Our target was a protein from the bacterium Alteromonas containing an Hpt domain, a kind of domain that relays phosphate in bacterial signalling. The sequence may cover only one domain of the full protein.

Target sequence: MNRTQTIIDLEFGTTQLSGNKRLLLTLLQKFTDEYRQTEQKLNTAFKNEDWESARVLVHTLKGVTGNLGINALHDECKQIEDSLKLKSEIPSNYAQFLSILRETLDVTAKLSANPDSDSTVDDSNASSANQSKEDFLRALRNSEFITEEQLDSWVKATTNDTAKQKSIKDAVDELDYQTAINLVNA

The binder was a minibinder of 65 residues, and its first and third helices faced the target.

Starting binder sequence: SPSDEVLQLVVMILYRIYEKAEGMTRAELRKEQMAVADEYKDQVTDDNLSLIYYIIKILVELHPN

A model of the two together, with the target as the first chain:
Amino acid sequence: MNRTQTIIDLEFGTTQLSGNKRLLLTLLQKFTDEYRQTEQKLNTAFKNEDWESARVLVHTLKGVTGNLGINALHDECKQIEDSLKLKSEIPSNYAQFLSILRETLDVTAKLSANPDSDSTVDDSNASSANQSKEDFLRALRNSEFITEEQLDSWVKATTNDTAKQKSIKDAVDELDYQTAINLVNA
Amino acid sequence: SPSDEVLQLVVMILYRIYEKAEGMTRAELRKEQMAVADEYKDQVTDDNLSLIYYIIKILVELHPN
């Protein structure tokens, strides 16, 4: 398992979001932005002996990291929170927690800023209308997530009739994929 | 798992609502998305429900009003 996979399980995150990689990258960007100041906030809380604010911040971070598959930081958050529940003092593993926090924010920032680094390349040889139609039908049959951009592209590859395009889009938007399949094949 | 399948369906519904939210306020968007979460909350684990709520928070924050 490479270091990025130790920091974040991207396969887990993508699967839980129905294959919606755009949403995953958005969530990682928001995580990076929201928690950029975490080290500063914790250092301030510890300096002020505000153990409850530190515990609440770590508790919240533990929940978010668990939800996103950010596993190394999630594990460190658990240890820090457990320590703060027992003792009003700076946890003995705080330096290790900060090391993992900094690395995690670096990884999530790089992933959200550079979405193609470990993602599948979608510039394959599938540029024909027949290939686009087959890809569309496969996504519909498998009930996969379809982005608005991908839907526009696939619908335009299926037909030039704007009324039919709208009918197919409406069916997909209502998650009525069987109707969409029928319209694509009509 | 059954809970993961429901989570994935809910995520698709929430994202569709978000994509079509032009003309809605953030409060209206949150209300519609929370109604979806309420509809499915008994069909998902606590961890998956927590992720649903986090997604709602982020999608509402991204909405321009």
């Amino acid at each position: 398992m490479n270091r990025t996979q130790t920091i974040i399980d991207l396969e887990f995150g993508t699967t839980q979001l129905s294959g919606n990689k755009r949403l995953l990258l958005t969530l990682l960007q928001k995580f990076t932005d929201e928690y950029r100041q975490t080290e500063q906030k914790l250092n301030t809380a510890f300096k002020n002996e505000d153990w409850e604010s530190a515990r609440v911040l770590v508790h919240t971070l533990k929940g978010v990291t668990g939800n996103l598959g950010i596993n190394a930081l999630h594990d460190e958050c658990k240890q820090i929170e457990d320590s703060l529940k027992l003792k009003s003092e700076i946890p003995s593993n705080y330096a290790q927690f900060l090391s993992i926090l900094r690395e995690t924010l670096d990884v999530t920032a790089k992933l959200s800023a550079n979405p193609d680094s470990d993602s599948t390349v979608d510039d394959s040889n599938a540029s024909s209308a027949n290939q686009s139609k087959e890809d569309f039908l496969r996504a519909l049959r498998n009930s996969e997530f379809i982005t608005e951009e991908q839907l526009d592209s696939w619908v335009k590859a299926t037909t030039n009739d704007t009324a039919k395009q709208k009918s197919i889009k409406d069916a997909v938007d209502e998650l009525d994929y069987q109707t969409a399949i029928n319209l694509v094949n009509a | 798992s059954p809970s993961d399948e429901v989570l994935q369906l809910v995520v698709m519904i929430l994202y569709r609502i978000y994509e079509k939210a032009e003309g809605m306020t953030r409060a209206e968007l949150r209300k519609e998305q929370m109604a979806v979460a309420d509809e499915y909350k008994d069909q998902v684990t606590d961890d998956n429900l927590s992720l649903i709520y986090y997604i709602i928070k982020i999608l509402v924050e991204l909405h321009p009003n």

The site lay mostly on the target's helices. Leu17, Leu23, Leu27, Phe31, Val64 and Leu68 offered greasy surface, while Lys30, Glu34, Lys62, Glu148 and Asp173 supplied charge around it. Loop residues, among them Ser18 and Phe145, completed it. Every structure here was computed, and every verdict on binding was inferred from those models; nothing was measured at the bench.

Each step started from the running best, which at the outset was the starting design.

## Step 1: Lys57Glu

For the Lys57Glu variant, predicted affinity for the target fell relative to the running best, so the starting design stayed in place. Position 57 is on the binder's third helix, where lysine had formed a salt bridge with the target's Glu34. Glutamate held no steady contact there, and the whole binder shifted. Gln8, over on the first helix, lost its contacts with the target's Thr15 and Gln16. The likely reason is charge: the swap set a negative side chain against a negative residue.

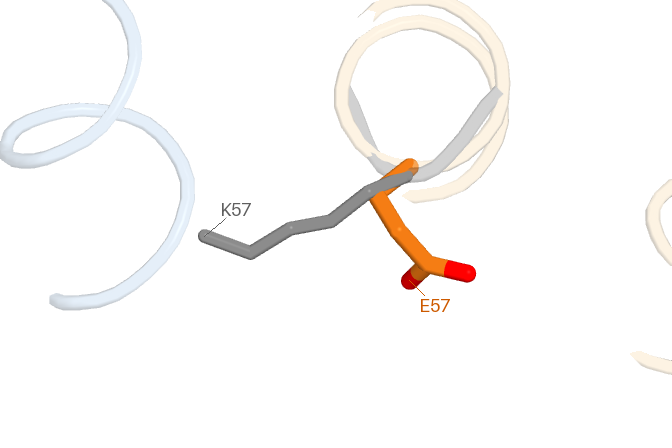
Lys57Glu, with the old side chain in gray and the new one in orange; no target residue, which would be blue, is close enough to be drawn. Dashes in these pictures mark polar contacts in a single prediction; only those that persist from model to model count as bonds in the text.

## Step 2: Gln8Arg

Upon Gln8Arg, the complex with the target was predicted to form more readily, and arginine was carried forward. This first-helix residue kept its packing on the target's Gln16 and Ser18, and its backbone hydrogen bond to Ser18. It actually lost a side-chain hydrogen bond to the backbone of Thr15. The new contacts were elsewhere: the binder's Asp47 gained a salt bridge with the target's Lys62, packing on Gly63 and a backbone hydrogen bond to Asn67. The contacts at position 8 alone don't explain the gain.

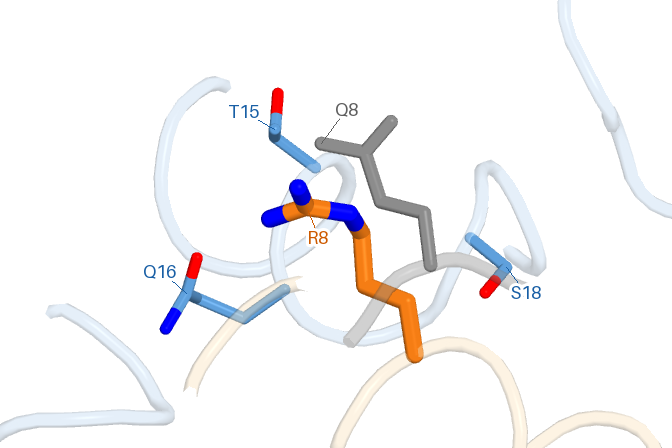
Gln8Arg beside the target's Thr15, Gln16 and Ser18.

## Step 3: Lys57Gly

With Lys57Gly, the binder appeared, in the models, to bind the target far less tightly, and the running best was kept. We were back on the third helix, where lysine both packed against the target's Glu34 and paired with its charge. Glycine made no steady contact. Asp47 also lost its salt bridge with Lys62 and its packing on Gly63, and the binder's Asn48 lost a hydrogen bond to the target's Asn67. Glycine has no side chain with which to answer Glu34, which probably accounts for part of the drop.

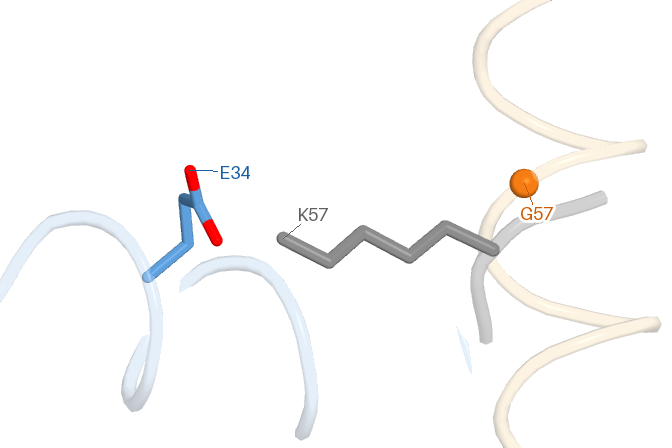
Lys57Gly near the target's Glu34.

## Step 4: Leu51Lys

Consider Leu51Lys, which was predicted to worsen binding by a wide margin; leucine stayed. Leu51, on the third helix, had packed on the target's Asn67 and Leu68. In the variant the binder sat differently on the target, and Lys51 hydrogen-bonded to Ser18 instead. A charged side chain is presumably a poor replacement for a greasy one beside Leu68.

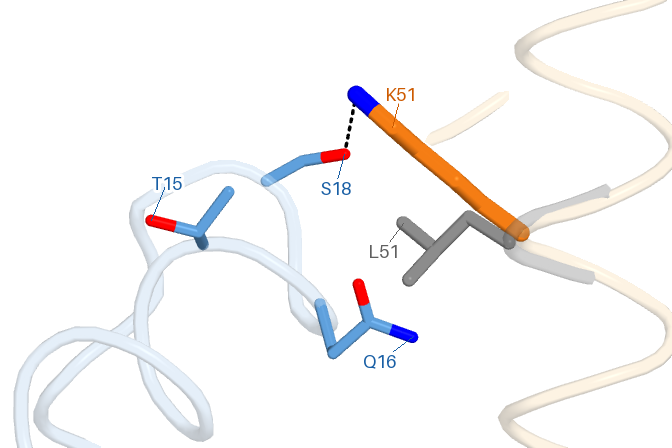
Leu51Lys in its altered pose, near the target's Thr15, Gln16 and Ser18.

## Step 5: Leu9Ala

For the Leu9Ala variant, predicted affinity for the target stayed about level with the running best, and the swap was not carried forward. Leu9, on the first helix, had made only a glancing contact with the target's Leu175. Alanine made none that lasted, while the binder's Met12 picked up packing on Phe145. With so little contact to lose, a small effect seems reasonable.

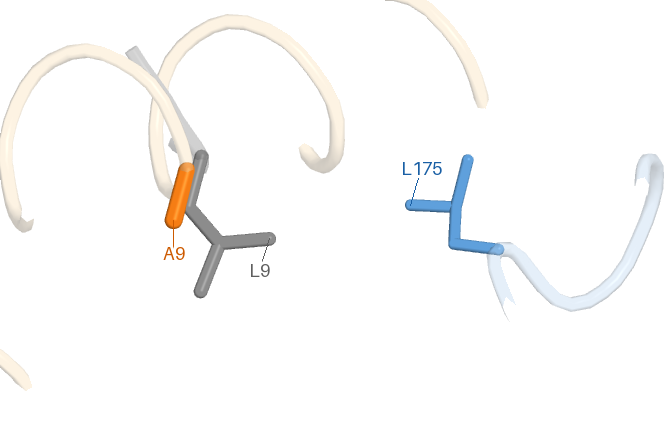
Leu9Ala near the target's Leu175.

## Step 6: Met12Ala/Tyr54Phe

Upon Met12Ala/Tyr54Phe, the complex was predicted to form more readily, and both swaps joined the running best. On the first helix, Met12 had packed on the target's Ser18, Leu175 and Tyr177; Ala12 only grazed Ser18 and Phe145. On the third, Tyr54 had hydrogen-bonded through its side chain to the backbone of Leu27 and Phe31. Phe54 gave up those bonds but still packed on Leu27, Glu34 and Val64, and added Lys30 and Phe31. Arg8 meanwhile gained hydrogen bonds to Gln16 and to the backbone of Thr15. An aromatic ring without a hydroxyl may suit this largely greasy patch, but the two swaps came together, so neither can claim the gain.

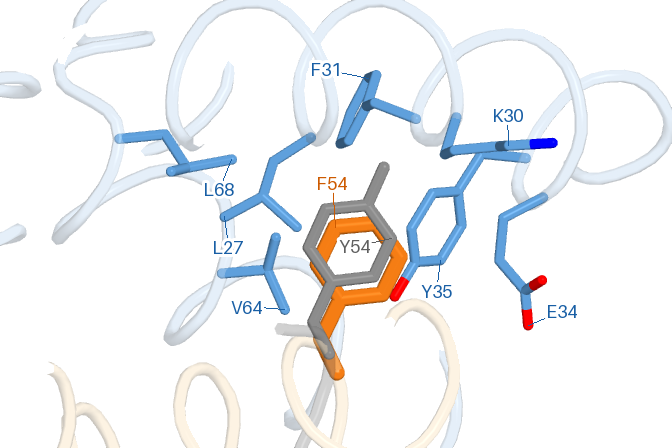
Tyr54Phe among the target's Leu27, Lys30, Phe31, Glu34, Tyr35, Val64 and Leu68.

## Step 7: Arg16Val/Asp46Glu

With Arg16Val/Asp46Glu, the binder appeared, by prediction, to bind the target about as tightly as before, and neither swap was kept. Arg16, on the first helix, had only brushed the target's Phe145 and Asp173, and valine made no steady contact. On the third helix, Asp46 had grazed His59, whereas Glu46 packed on it and hydrogen-bonded to it. Tyr15 exchanged packing on Phe145 for packing on Asn20. Perhaps the gains and losses cancelled, though the pair can't show that.

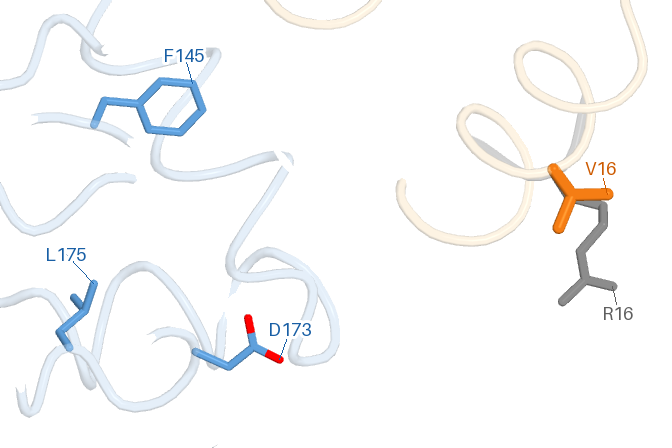
Arg16Val near the target's Phe145, Asp173 and Leu175.

## Step 8: Ile55Glu/Leu62Arg

Consider Ile55Glu/Leu62Arg, which was predicted to worsen binding severely; the running best was unchanged. Both residues are on the third helix. Ile55 had packed on the target's Leu27, and Leu62 had lightly touched Thr26 and Lys30. With both replaced, the model gave no placement we could trust, so there are no new contacts to read. Two greasy side chains had become charged ones, a plausible cause, but the blame can't be divided between them.

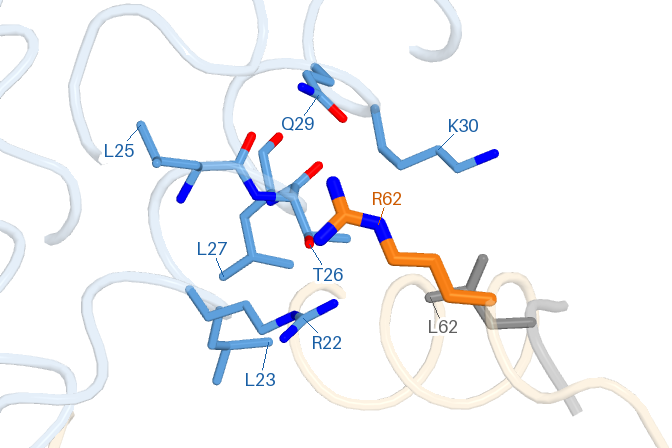
Leu62Arg laid onto the earlier pose, near the target's Arg22, Leu23, Leu25, Thr26, Leu27, Gln29 and Lys30.

## Step 9: Ala12Lys

For the Ala12Lys variant, predicted affinity stayed roughly level with the running best, and alanine remained. Ala12, on the first helix, had just touched the target's Ser18 and Phe145. The longer lysine packed on Ser18 and let go of Phe145. One modest contact replaced another, which fits the flat result.

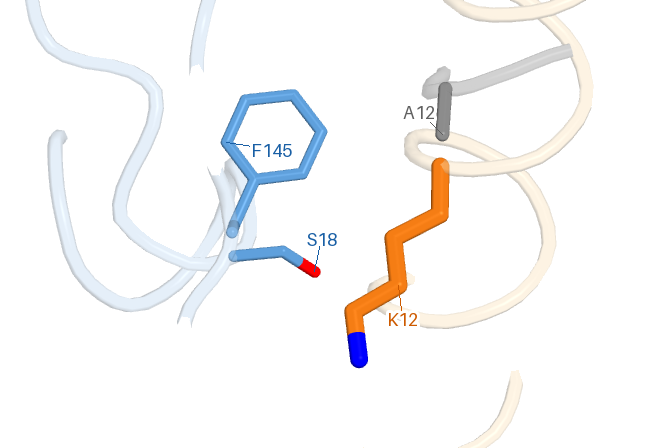
Ala12Lys near the target's Ser18 and Phe145.

## Step 10: Phe54Gly

Upon Phe54Gly, the complex was predicted to form far less readily, and phenylalanine stayed. In the middle of the third helix, Phe54 had packed on five target residues: Leu27, Lys30, Phe31, Glu34 and Val64. With glycine there, the model no longer settled on a reliable pose. Removing the whole aromatic side chain from so busy a position probably cost much of the greasy contact.

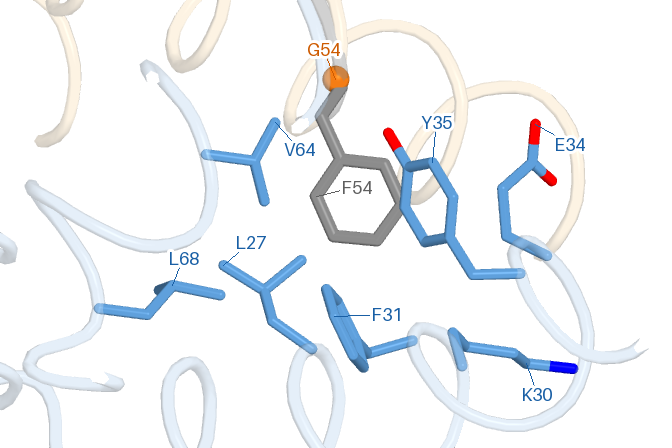
Phe54Gly laid onto the earlier pose, with the target's Leu27, Lys30, Phe31, Glu34, Tyr35, Val64 and Leu68.

## Step 11: Arg8Pro/Glu19Arg

With Arg8Pro/Glu19Arg, the binder appeared, in prediction, to bind the target less tightly, and both swaps were dropped. Both sit on the first helix. Arg8 had hydrogen-bonded to the target's Gln16 and to the backbone of Thr15, and its own backbone had bonded to Ser18. Pro8 kept only packing, on Gln16 and Ser18. Glu19 had packed on Thr147 and Glu148 and bonded to the backbone of Glu148, despite the like charge; Arg19 bonded to the backbone of Ile146 instead. Proline's lack of a polar side chain may have hurt, but the pair leaves each swap's share open.

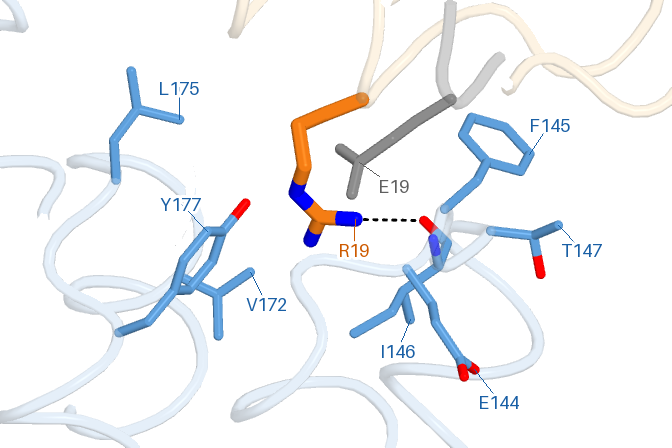
Glu19Arg near the target's Glu144, Phe145, Ile146, Thr147, Val172, Leu175 and Tyr177.

## Step 12: Leu51Phe

Consider Leu51Phe, which was predicted to leave binding about where it was; leucine was retained. Phe51 kept the packing on the target's Asn67 and Leu68 and reached Leu17, Leu27 and Val64 as well. Against that, Leu7 lost its packing on Gln16, Ser50 its packing on Thr60, and Asp47 its backbone hydrogen bond to Asn67. The larger greasy surface may have been offset by those losses.

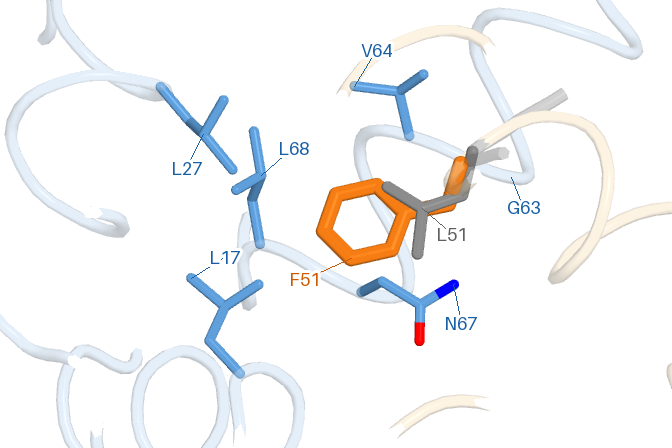
Leu51Phe among the target's Leu17, Leu27, Gly63, Val64, Asn67 and Leu68.

## Step 13: Leu59Asp

For the Leu59Asp variant, predicted affinity fell far below that of the running best, which stood. Leu59, on the third helix, had only grazed the target's Leu23, and with aspartate no dependable pose emerged. So slight a contact doesn't explain so large a drop. A negative charge may simply be unwelcome where a greasy side chain had been.

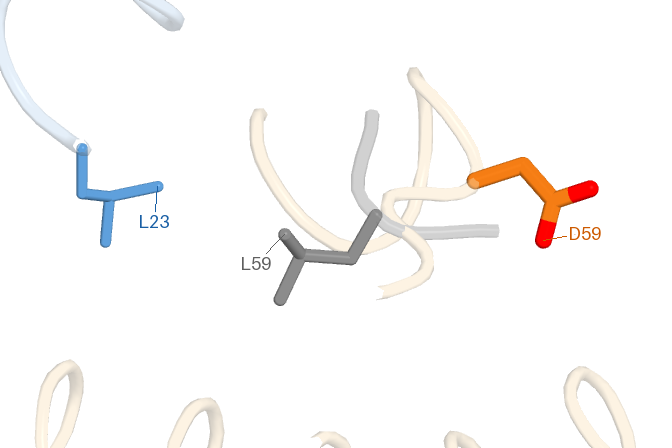
Leu59Asp laid onto the earlier pose, near the target's Leu23.

## Step 14: Leu51Gln/Leu59Arg

Upon Leu51Gln/Leu59Arg, the complex was predicted to form far less readily, and both leucines stayed. Leu51 had packed on the target's Asn67 and Leu68, and Leu59 had skimmed Leu23. Again the variant had no trustworthy placement. Both swaps traded greasy for polar, the probable trouble, though we can't say which mattered more.

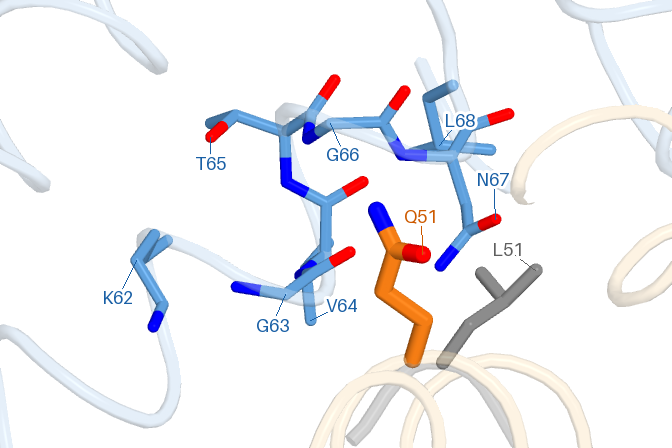
Leu51Gln laid onto the earlier pose, near the target's Lys62, Gly63, Val64, Thr65, Gly66, Asn67 and Leu68.

## Step 15: Asp4Phe

With Asp4Phe, the binder appeared, by prediction, to bind the target far less tightly, and aspartate was kept. Near the start of the first helix, Asp4 had hydrogen-bonded to the target's Gln16. Phe4 packed on Gln16 and on the target's Phe12, while Leu7 moved its packing from Gln16 to Asn67. Losing the hydrogen bond may have mattered, but these contacts don't fully explain the size of the fall.

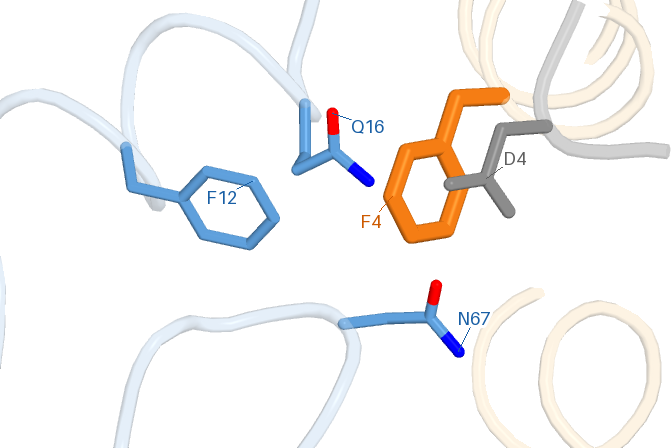
Asp4Phe near the target's Phe12, Gln16 and Asn67.

## Step 16: Glu19Arg/Leu51Phe

Consider Glu19Arg/Leu51Phe, which was predicted to leave binding much the same; neither swap was adopted. Arg19 formed a salt bridge with the target's Glu148 and packed on Asp173, but sat near the like charge of Arg22. Phe51 again packed on Leu17, Leu27, Val64, Asn67 and Leu68. Elsewhere, Arg8 lost its side-chain bond to the backbone of Thr15, and Tyr15 left Phe145 for Asn20 and Glu148. Opposite charges at Glu148 looked favorable, yet any benefit was probably balanced by losses.

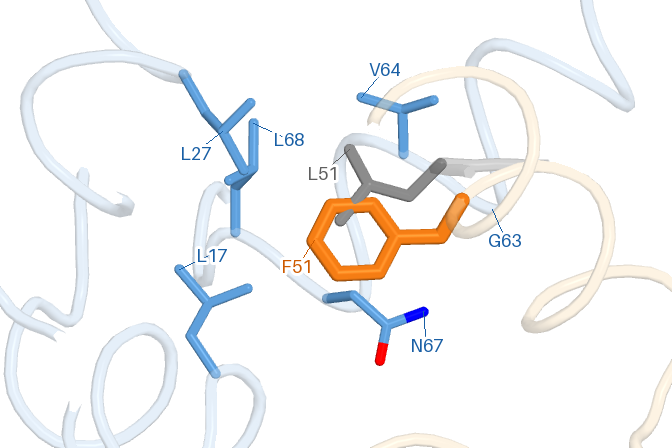
Leu51Phe, here paired with Glu19Arg, among the target's Leu17, Leu27, Gly63, Val64, Asn67 and Leu68.

## Step 17: Arg8Gln/Glu19Asp

For the Arg8Gln/Glu19Asp variant, predicted affinity dropped far below the running best, so both original side chains stayed. Arg8 had held the target's Thr15, Gln16 and Ser18, and Glu19 had held Thr147 and Glu148. No pose was reliable enough to show what replaced those contacts. Glutamine lacks arginine's charge and aspartate is shorter than glutamate, but nothing here separates the two effects.

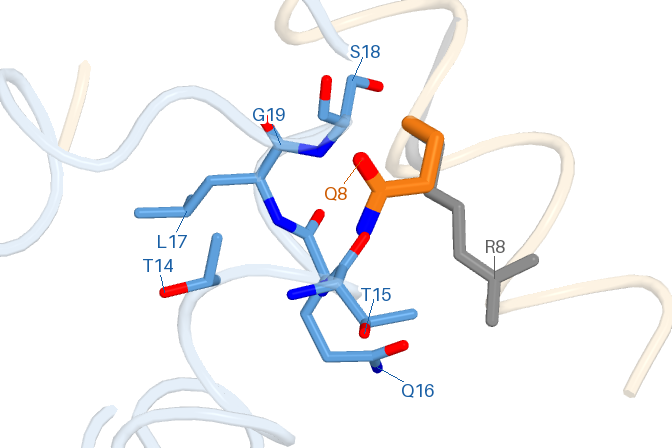
Arg8Gln laid onto the earlier pose, near the target's Thr14, Thr15, Gln16, Leu17, Ser18 and Gly19.

## Where the design ended

The overall best was the design from step 6, carrying Gln8Arg, Met12Ala and Tyr54Phe. It was predicted to bind far better than the starting design, with a confidently modelled interface.

Final binder sequence: SPSDEVLRLVVAILYRIYEKAEGMTRAELRKEQMAVADEYKDQVTDDNLSLIYFIIKILVELHPN

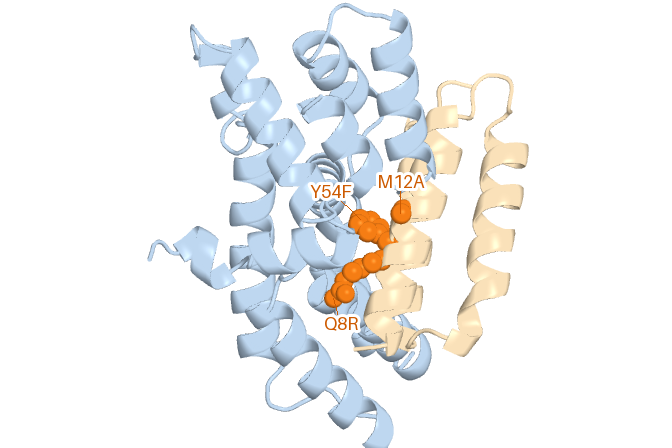
The whole final complex, target pale blue and binder pale orange, with the side chains changed from the start shown as orange spheres.

## What this target wants from a binder

The predictions favor a third helix with a greasy face and a positive charge at position 57. Lysine there answers the target's Glu34, and both glutamate and glycine did worse. Position 54 wants a large aromatic side chain against Leu27, Phe31 and Val64; glycine failed badly, while phenylalanine's edge over tyrosine remains tied to Met12Ala. Position 51 accepted leucine or phenylalanine but not lysine, and position 59 did poorly with aspartate. Glutamine at 51 with arginine at 59 also failed, as did charges placed together at 55 and 62, so polar swaps across this face are best avoided.

On the first helix, the predictions favor aspartate at position 4, by the target's Gln16, and arginine at position 8, by Thr15, Gln16 and Ser18. The later losses at position 8 came in pairs, so that support is partly shared. Position 12 tolerated alanine or lysine, and position 9 tolerated alanine. Position 19 stays unsettled, because it was only ever changed alongside another residue.